# Nanobody mutants against ferredoxin:thioredoxin reductase

The target is ferredoxin:thioredoxin reductase from Campylobacterota.

Target sequence: MPQIDMSSDEFLAELEKTKKFTDKVCKQFGWVYNPNDDVNEGVLMGLARNKMLYGKRWCPCFMVIEDENGKHKSADDRICPCKPAIEKEIPEDGKCHCGIFCTPEYAASHDH

Starting nanobody, numbered sequentially rather than by an antibody scheme: QGQLVESGGGLVQPGGSLRLSCADAGSTLSVYKVGWYRQAPGKERELVARIALTGSIKYADFVKGRFTISRDNAKSTLYLQMNSLKPEDTAMYYCAKEKRGYDGSYITYWGQGTRVTVSA

Structure prediction before any mutation:
């Protein structure tokens, strides 16, 4: 159980960097954020946490495990924005698996 | 964490305008969900407008078209431009910032409020 103080200045600084990163991803791919604030906040915090703990913005929906040599890896090596999201999930479903990135059409039809 | 300080309230005639400001002296607003709430005497505090962590904006139904929320991250300041004010907008206006806690709960930090009075 990795411990990160999510109220610390260090975490908040990484959260800001992570938000700037996901803003750039949205701009690059023509995506928008999910209309559900709770989804976006959870994913952003998880990405920031993974960056601090492991040096990579792995998708927070996948467990990080430690191998026999002490090296960390995610089960699918899904570094945000992951290849399955780009190639399949968003084009086909309108949103990525973790939900943060959506097509504009998906977001507009699910904005509540 | 910092302290939230509202300003810009006052007495205004119906149809008038006010611009509220909220300064956050010690933290970056961009990493919080931020918003304006109001509370009239004897009523419950209610959302007026908010900016999500992602930057998306939502307004309460009663605001539609009259108020505009904005944020200047360089100045750590949240704004509420209020136009076409009505007597029913009379209330204490609070800014708030919200952070998701470790267990998924939320922590809300409030300012002291600024009073808006719209004379009939």
């Amino acid at each position: 159980m990795p411990q990160i103080d999510m109220s610390s200045d260090e975490f908040l600084a990484e959260l800001e960097k992570t938000k700037k990163f996901t803003d750039k991803v949205c701009k690059q791919f023509g995506w928008v954020y999910n209309p559900n604030d709770d989804v976006n906040e959870g994913v952003l915090m998880g990405l920031a946490r993974n960056k601090m703990l492991y040096g990579k913005r792995w998708c927070p929906c996948f467990m990080v495990i430690e191998d026999e040599n002490g090296k960390h890896k995610s089960a699918d090596d899904r570094i945000c924005p992951c290849k399955p999201a780009i190639e399949k999930e968003i084009p086909e479903d309108g949103k990525c698996h973790c939900g943060i990135f959506c097509t504009p059409e998906y977001a507009a039809s699910h904005d509540h | 964490q910092g302290q939230l300080v509202e300003s810009g309230g006052g007495l205004v005639q119906p149809g008038g305008s006010l611009r509220l400001s909220c300064a956050d002296a010690g933290s970056t607003l961009s990493v919080y969900k931020v918003g304006w709430y109001r509370q009239a005497p004897g009523k419950e505090r209610e959302l007026v407008a908010r900016i999500a962590l992602t930057g998306s904006i939502k307004y309460a139904d009663f605001v539609k078209g009259r108020f505009t929320i904005s944020r200047d991250n360089a100045k750590s300041t949240l704004y509420l431009q209020m136009n076409s004010l009505k007597p029913e907008d009379t209330a204490m206006y609070y800014c708030a910032k919200e952070k998701r806690g470790y267990d998924g709960s939320y922590i809300t930090y409030w300012g002291q409020g600024t009073r808006v009075t719209v004379s009939a």

All structures and binding changes described here are computed predictions, not measurements.

## 1. Mutant R50H

Q: What does R50H, in the binder's CDR2, do to binding?

A: Predicted binding is about the same, so the starting design is kept. Arg50 forms a salt bridge with the target's Asp37, which His50 hardly reaches. The binder's Lys58 takes up a bridge to Asp37 and its Leu53 gains contact with target Leu15, which may compensate.

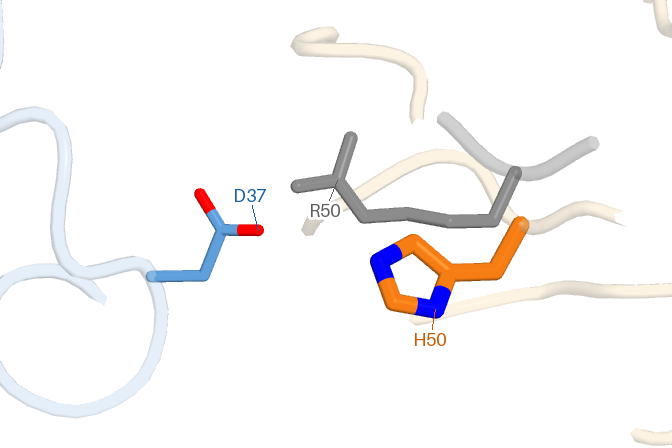
R50H is shown with the old side chain in gray, the new one in orange and the target's Asp37 in blue. Dashes in these pictures mark polar contacts in a single prediction; a bond that most other predictions lack is treated as absent in the text.

## 2. Mutant T54F/Y102N

Q: What happens when T54F in CDR2 is paired with Y102N in CDR3?

A: Binding is predicted to change little, and neither mutation is kept. Thr54 rests against the target's Tyr33 and Asn40; the larger Phe54 also reaches Lys19, Glu41, Leu44 and Ile100. Asn102 trades tyrosine's packing on target Met6 for hydrogen bonds to Asp5 and the backbone of Met6 and Ser7. Other contacts form and break, so gains and losses may cancel.

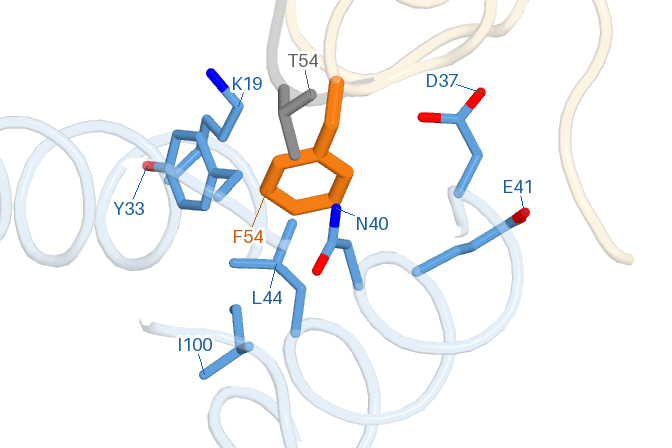
T54F is shown with target Lys19, Tyr33, Asn40, Glu41, Leu44 and Ile100.

## 3. Mutant A52T/T54A

Q: How does the CDR2 pair A52T and T54A fare?

A: It is predicted to impair binding and is dropped. The mutant cannot be placed reliably on the target, leaving no new contacts to read. Ala54 may lose threonine's packing on target Tyr33 and Asn40, or Thr52 may crowd Asp37, which Ala52 only grazes. The two effects cannot be separated.

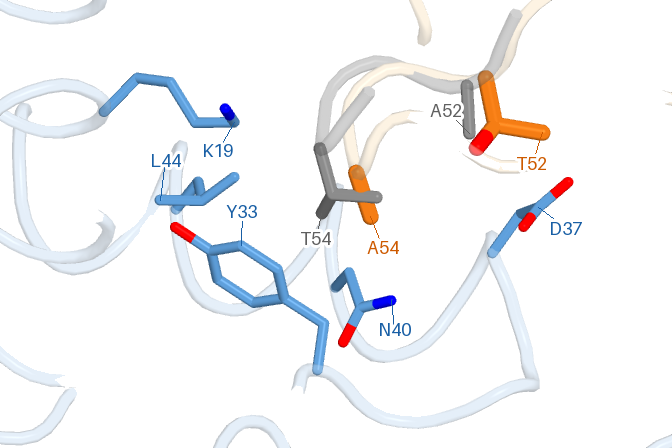
A52T and T54A are shown with target Lys19, Tyr33, Asp37, Asn40 and Leu44.

## 4. Mutant Y32L/S56N

Q: What follows from Y32L in CDR1 together with S56N in CDR2?

A: Predicted binding holds level, and the starting design stays. The original residues only brush the target, Tyr32 at Leu12 and Ser56 at Asp37. Leu32 makes no lasting contact, while Asn56 hydrogen-bonds to the backbone of target Asn34. That gain may be offset as the binder's Tyr106 loses its hydrogen bond to Asp38.

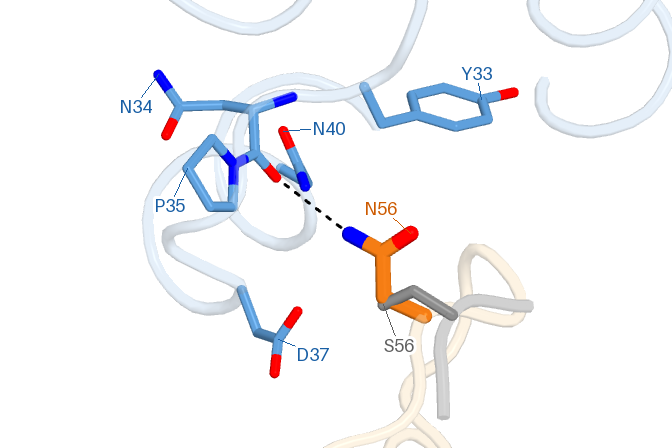
S56N is shown with target Tyr33, Asn34, Pro35, Asp37 and Asn40.

## 5. Mutant L53H

Q: What is the effect of L53H in CDR2?

A: This mutation is predicted to impair binding severely and is discarded. Leu53 lies against the target's helical residues Glu41 and Leu44, whereas the histidine mutant has no dependable binding position. A flat, polar ring probably suits this spot less well than a branched hydrocarbon.

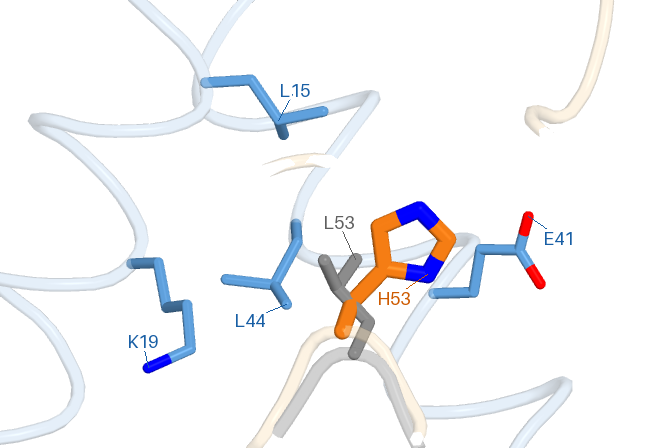
L53H is shown with target Leu15, Lys19, Glu41 and Leu44.

## 6. Mutant Y32H/L53G

Q: How do Y32H in CDR1 and L53G in CDR2 act together?

A: They are predicted to impair binding greatly, and both are dropped. The modelled complex is too uncertain to interpret. Tyr32 has little contact with target Leu12, whereas glycine removes Leu53's side chain from Glu41 and Leu44. Position 53 is the likelier cause given L53H, though this pair does not isolate it.

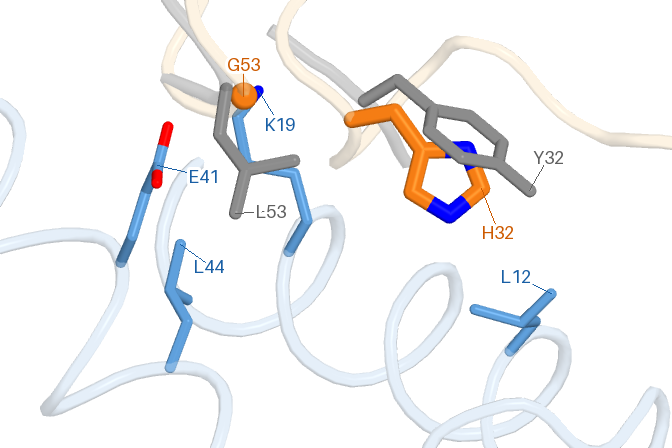
Y32H and L53G are shown with target Leu12, Lys19, Glu41 and Leu44.

## 7. Mutant T54R

Q: What does T54R do in CDR2?

A: A large loss of binding is predicted, so Thr54 stays. Its packing on target Tyr33 and Asn40 gives way to a complex with no reliable arrangement. Size alone is an unlikely cause, since phenylalanine is accommodated in mutant 2. A positive charge near the target's Lys19 may be the difficulty.

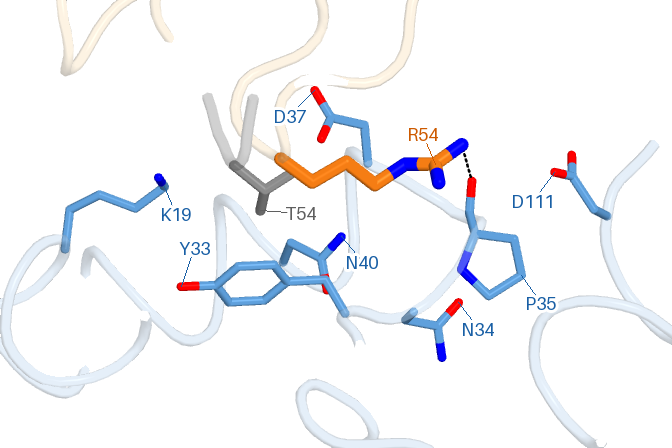
T54R is shown with target residues including Lys19, Tyr33, Asp37 and Asn40.

## 8. Mutant Y106S

Q: How does binding respond to Y106S in CDR3?

A: It is predicted to stay much the same, and Tyr106 is retained. Serine gives up hydrogen bonds to target Asp38 and Glu41. Meanwhile, the binder's Tyr102 gains contact with Arg49 and its Arg100 leaves Met45. The lost bonds may be worth little because water can satisfy the same groups.

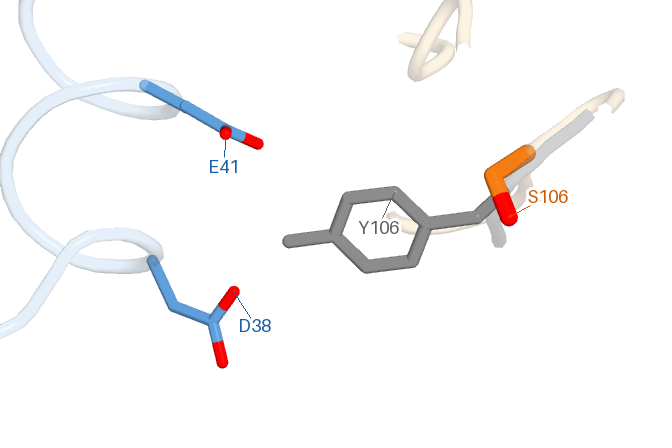
Y106S is shown with target Asp38 and Glu41.

## 9. Mutant L53D

Q: What comes of L53D in CDR2?

A: Aspartate is predicted to impair binding sharply and is rejected. No trustworthy placement emerges, but a carboxylate here would plausibly repel target Glu41 and pack poorly against Leu44. All three mutants lacking Leu53 fare badly, suggesting a need for hydrophobic bulk.

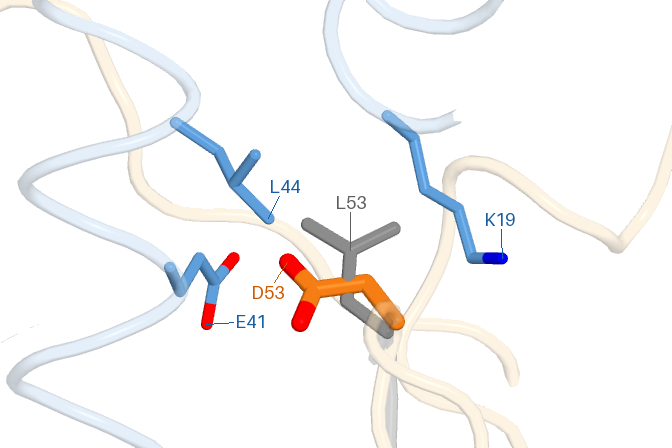
L53D is shown with target Lys19, Glu41 and Leu44.

## 10. Mutant S30G/R100F

Q: What happens with S30G in CDR1 plus R100F in CDR3?

A: Predicted binding is essentially unchanged, so neither is adopted. The binder shifts on the target, with position 30 in marginal contact before and after. Arg100 lies against target Glu41 and Met45, while Phe100 meets the nonpolar Leu15 and Met45. With contacts also gained and lost elsewhere, the new fit appears comparable to the old.

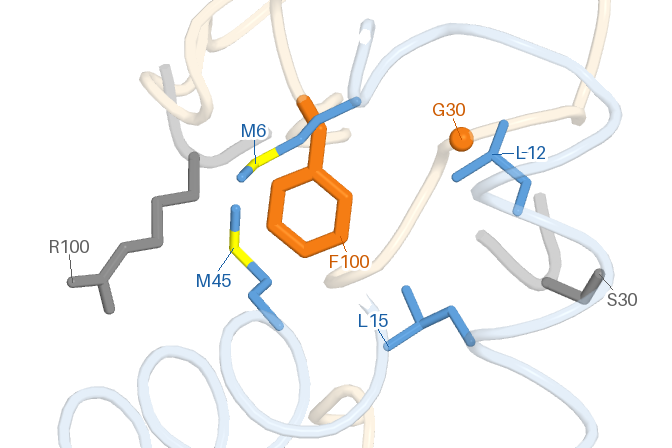
S30G and R100F are shown with target Met6, Leu12, Leu15 and Met45, the old binder laid onto the new pose.

## 11. Mutant R50Q

Q: How does R50Q in CDR2 compare with the best design so far?

A: The two are predicted to bind similarly, and Arg50 remains. Neutral glutamine loses the salt bridge to target Asp37, but the binder's Lys58 again steps in. Its Lys33 also bridges to Asp38, and Leu53 meets Leu15. Neighbouring lysines seem able to cover for the missing charge.

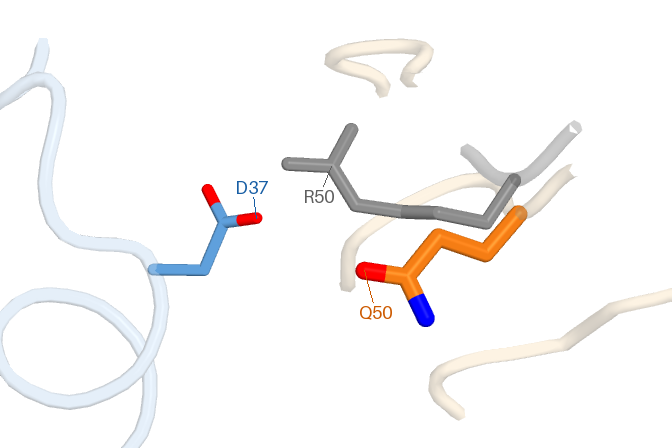
R50Q is shown with target Asp37.

## 12. Mutant K33S

Q: What is the effect of K33S in CDR1?

A: It is predicted to improve binding and gives the best design so far. Lys33 packs and forms a salt bridge with target Asp37, while Ser33 only skims Glu41. The binder's Lys58 now bridges to Asp37 and hydrogen-bonds to the Pro35 backbone, and its Leu53 reaches Lys19, although Arg100 leaves Met45. Removing a long, charged side chain may relieve crowding and let CDR2 settle.

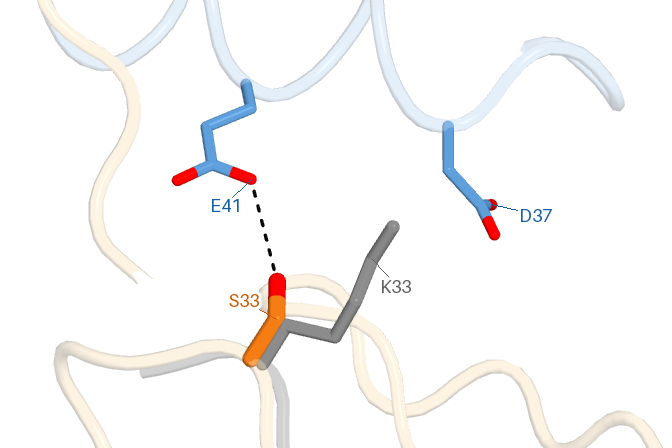
K33S is shown with target Asp37 and Glu41.

## 13. Mutant Y102F

Q: What does Y102F in CDR3 do to this design?

A: Binding is predicted to improve, and the mutation is carried forward. Tyr102 touches target Met6 and Arg49; Phe102 keeps both and adds Ile4, Phe11 and Met45. Without a hydroxyl that needs water or a polar partner, the ring can probably sit more snugly in this largely hydrophobic patch.

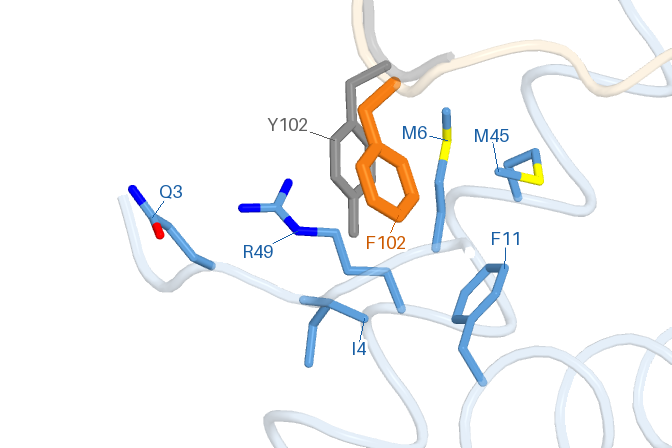
Y102F is shown with target Ile4, Met6, Phe11, Met45 and Arg49.

## 14. Mutant G101W

Q: How does G101W, next door in CDR3, fare?

A: Tryptophan is predicted to impair binding, so Gly101 stays. Trp101 leans on target Met6, which glycine scarcely meets, but the binder's Arg100 loses its packing on Asp38 and Phe102 loses Ile4. The bulky ring, or the loss of glycine's flexibility, may displace both neighbours.

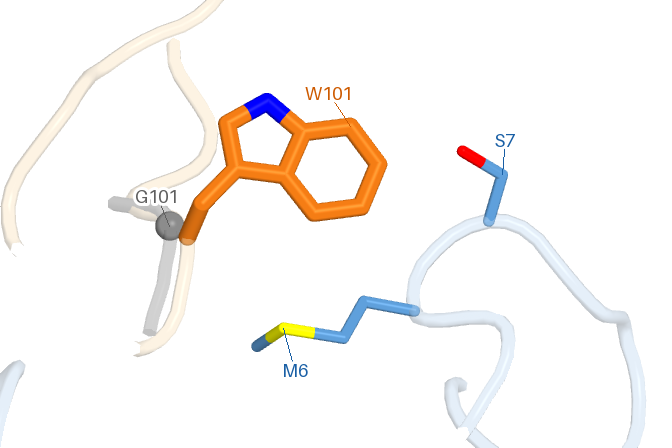
G101W is shown with target Met6 and Ser7.

## 15. Mutant D103S

Q: What follows from D103S in CDR3?

A: No appreciable change in binding is predicted, and Asp103 is kept. Neither side chain makes a persistent contact with the target, which probably explains why the charge matters little.

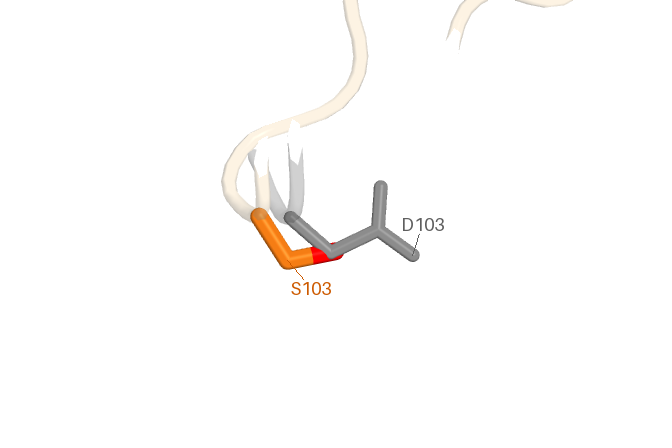
D103S is shown with no target residue close enough to draw.

## 16. Mutant G55D/K99L

Q: How do G55D in CDR2 and K99L in CDR3 act together?

A: The pair is predicted to improve binding, and both are kept. Where Gly55 has no regular contact, Asp55 forms a salt bridge with target Lys19, despite the like charge of Asp23 nearby. Lys99 lies against target Met6 and Met45, while Leu99 meets Met6 and Leu12, a nonpolar setting that should suit it.

Elsewhere in the binder, Ser33 gains a hydrogen bond to Glu41, Arg100 gains one to the Asp38 backbone, and framework Arg71 is no longer close to the positive Lys19. Neither mutation is tested alone, so the credit cannot be divided.

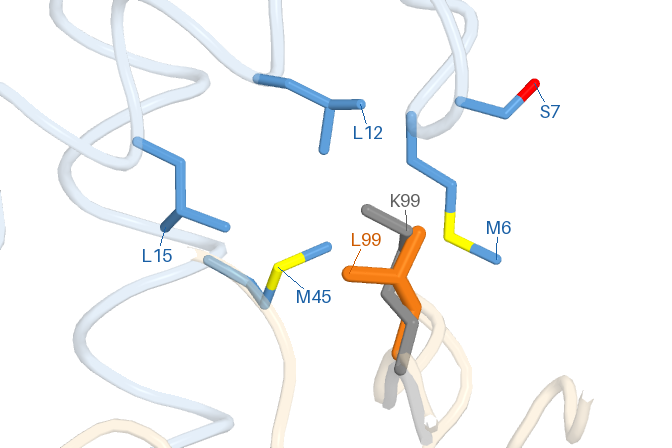
K99L is shown with target Met6, Ser7, Leu12, Leu15 and Met45.

## 17. Mutant R50G

Q: What does R50G in CDR2 do to the best design so far?

A: It is predicted to impair binding and is dropped. Arg50 now bridges to both Asp37 and Glu41 of the target. Glycine holds neither, and the binder's Ser33 and Tyr106 also lose their hydrogen bonds to Glu41. Unlike in mutants 1 and 11, Lys58 is already paired with Asp37 and may have no further compensation to offer. Glycine's lack of a side chain could also matter.

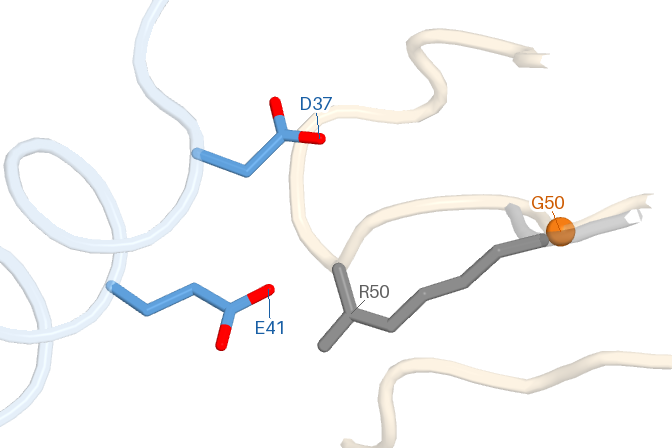
R50G is shown with target Asp37 and Glu41.

## What this target wants from a binder

The best design overall carries K33S, G55D, K99L and Y102F. It is predicted to bind far better than the start, with a confidently modelled interface.

Final sequence: QGQLVESGGGLVQPGGSLRLSCADAGSTLSVYSVGWYRQAPGKERELVARIALTDSIKYADFVKGRFTISRDNAKSTLYLQMNSLKPEDTAMYYCAKELRGFDGSYITYWGQGTRVTVSA

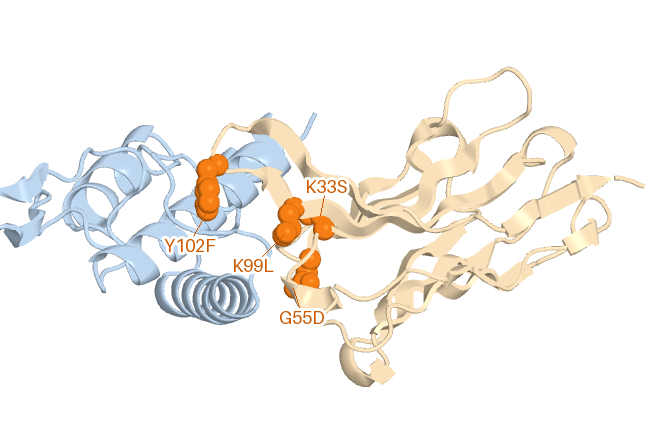
The whole final complex is shown with the target in pale blue, the binder in pale orange and the side chains that differ from the start as orange spheres.

The predictions favor hydrophobic side chains at two sites. In CDR2, Leu53 sits against the target's Leu15, Glu41 and Leu44, with Thr54 alongside on Tyr33 and Asn40. In CDR3, Phe102 occupies the target patch around Ile4, Met6, Phe11 and Met45, while Leu99 covers Met6 and Leu12.

Around the target's acidic Asp37, Asp38 and Glu41, they favor well-placed positive charges, supplied here by the binder's Arg50, Lys58 and Arg100, with a small polar serine instead of another lysine at 33. The binder's Asp55 complements target Lys19, though its predicted benefit is seen only together with Leu99. Binder positions 103 and 106 both tolerate serine.

The predictions disfavor polar or tiny residues at binder position 53, arginine at 54, the A52T/T54A pair, tryptophan at 101, and glycine at 50 once the network around target Glu41 has formed. Extra contacts at one position do not ensure better predicted binding, so each mutation is best judged along with what its neighbours gain or lose.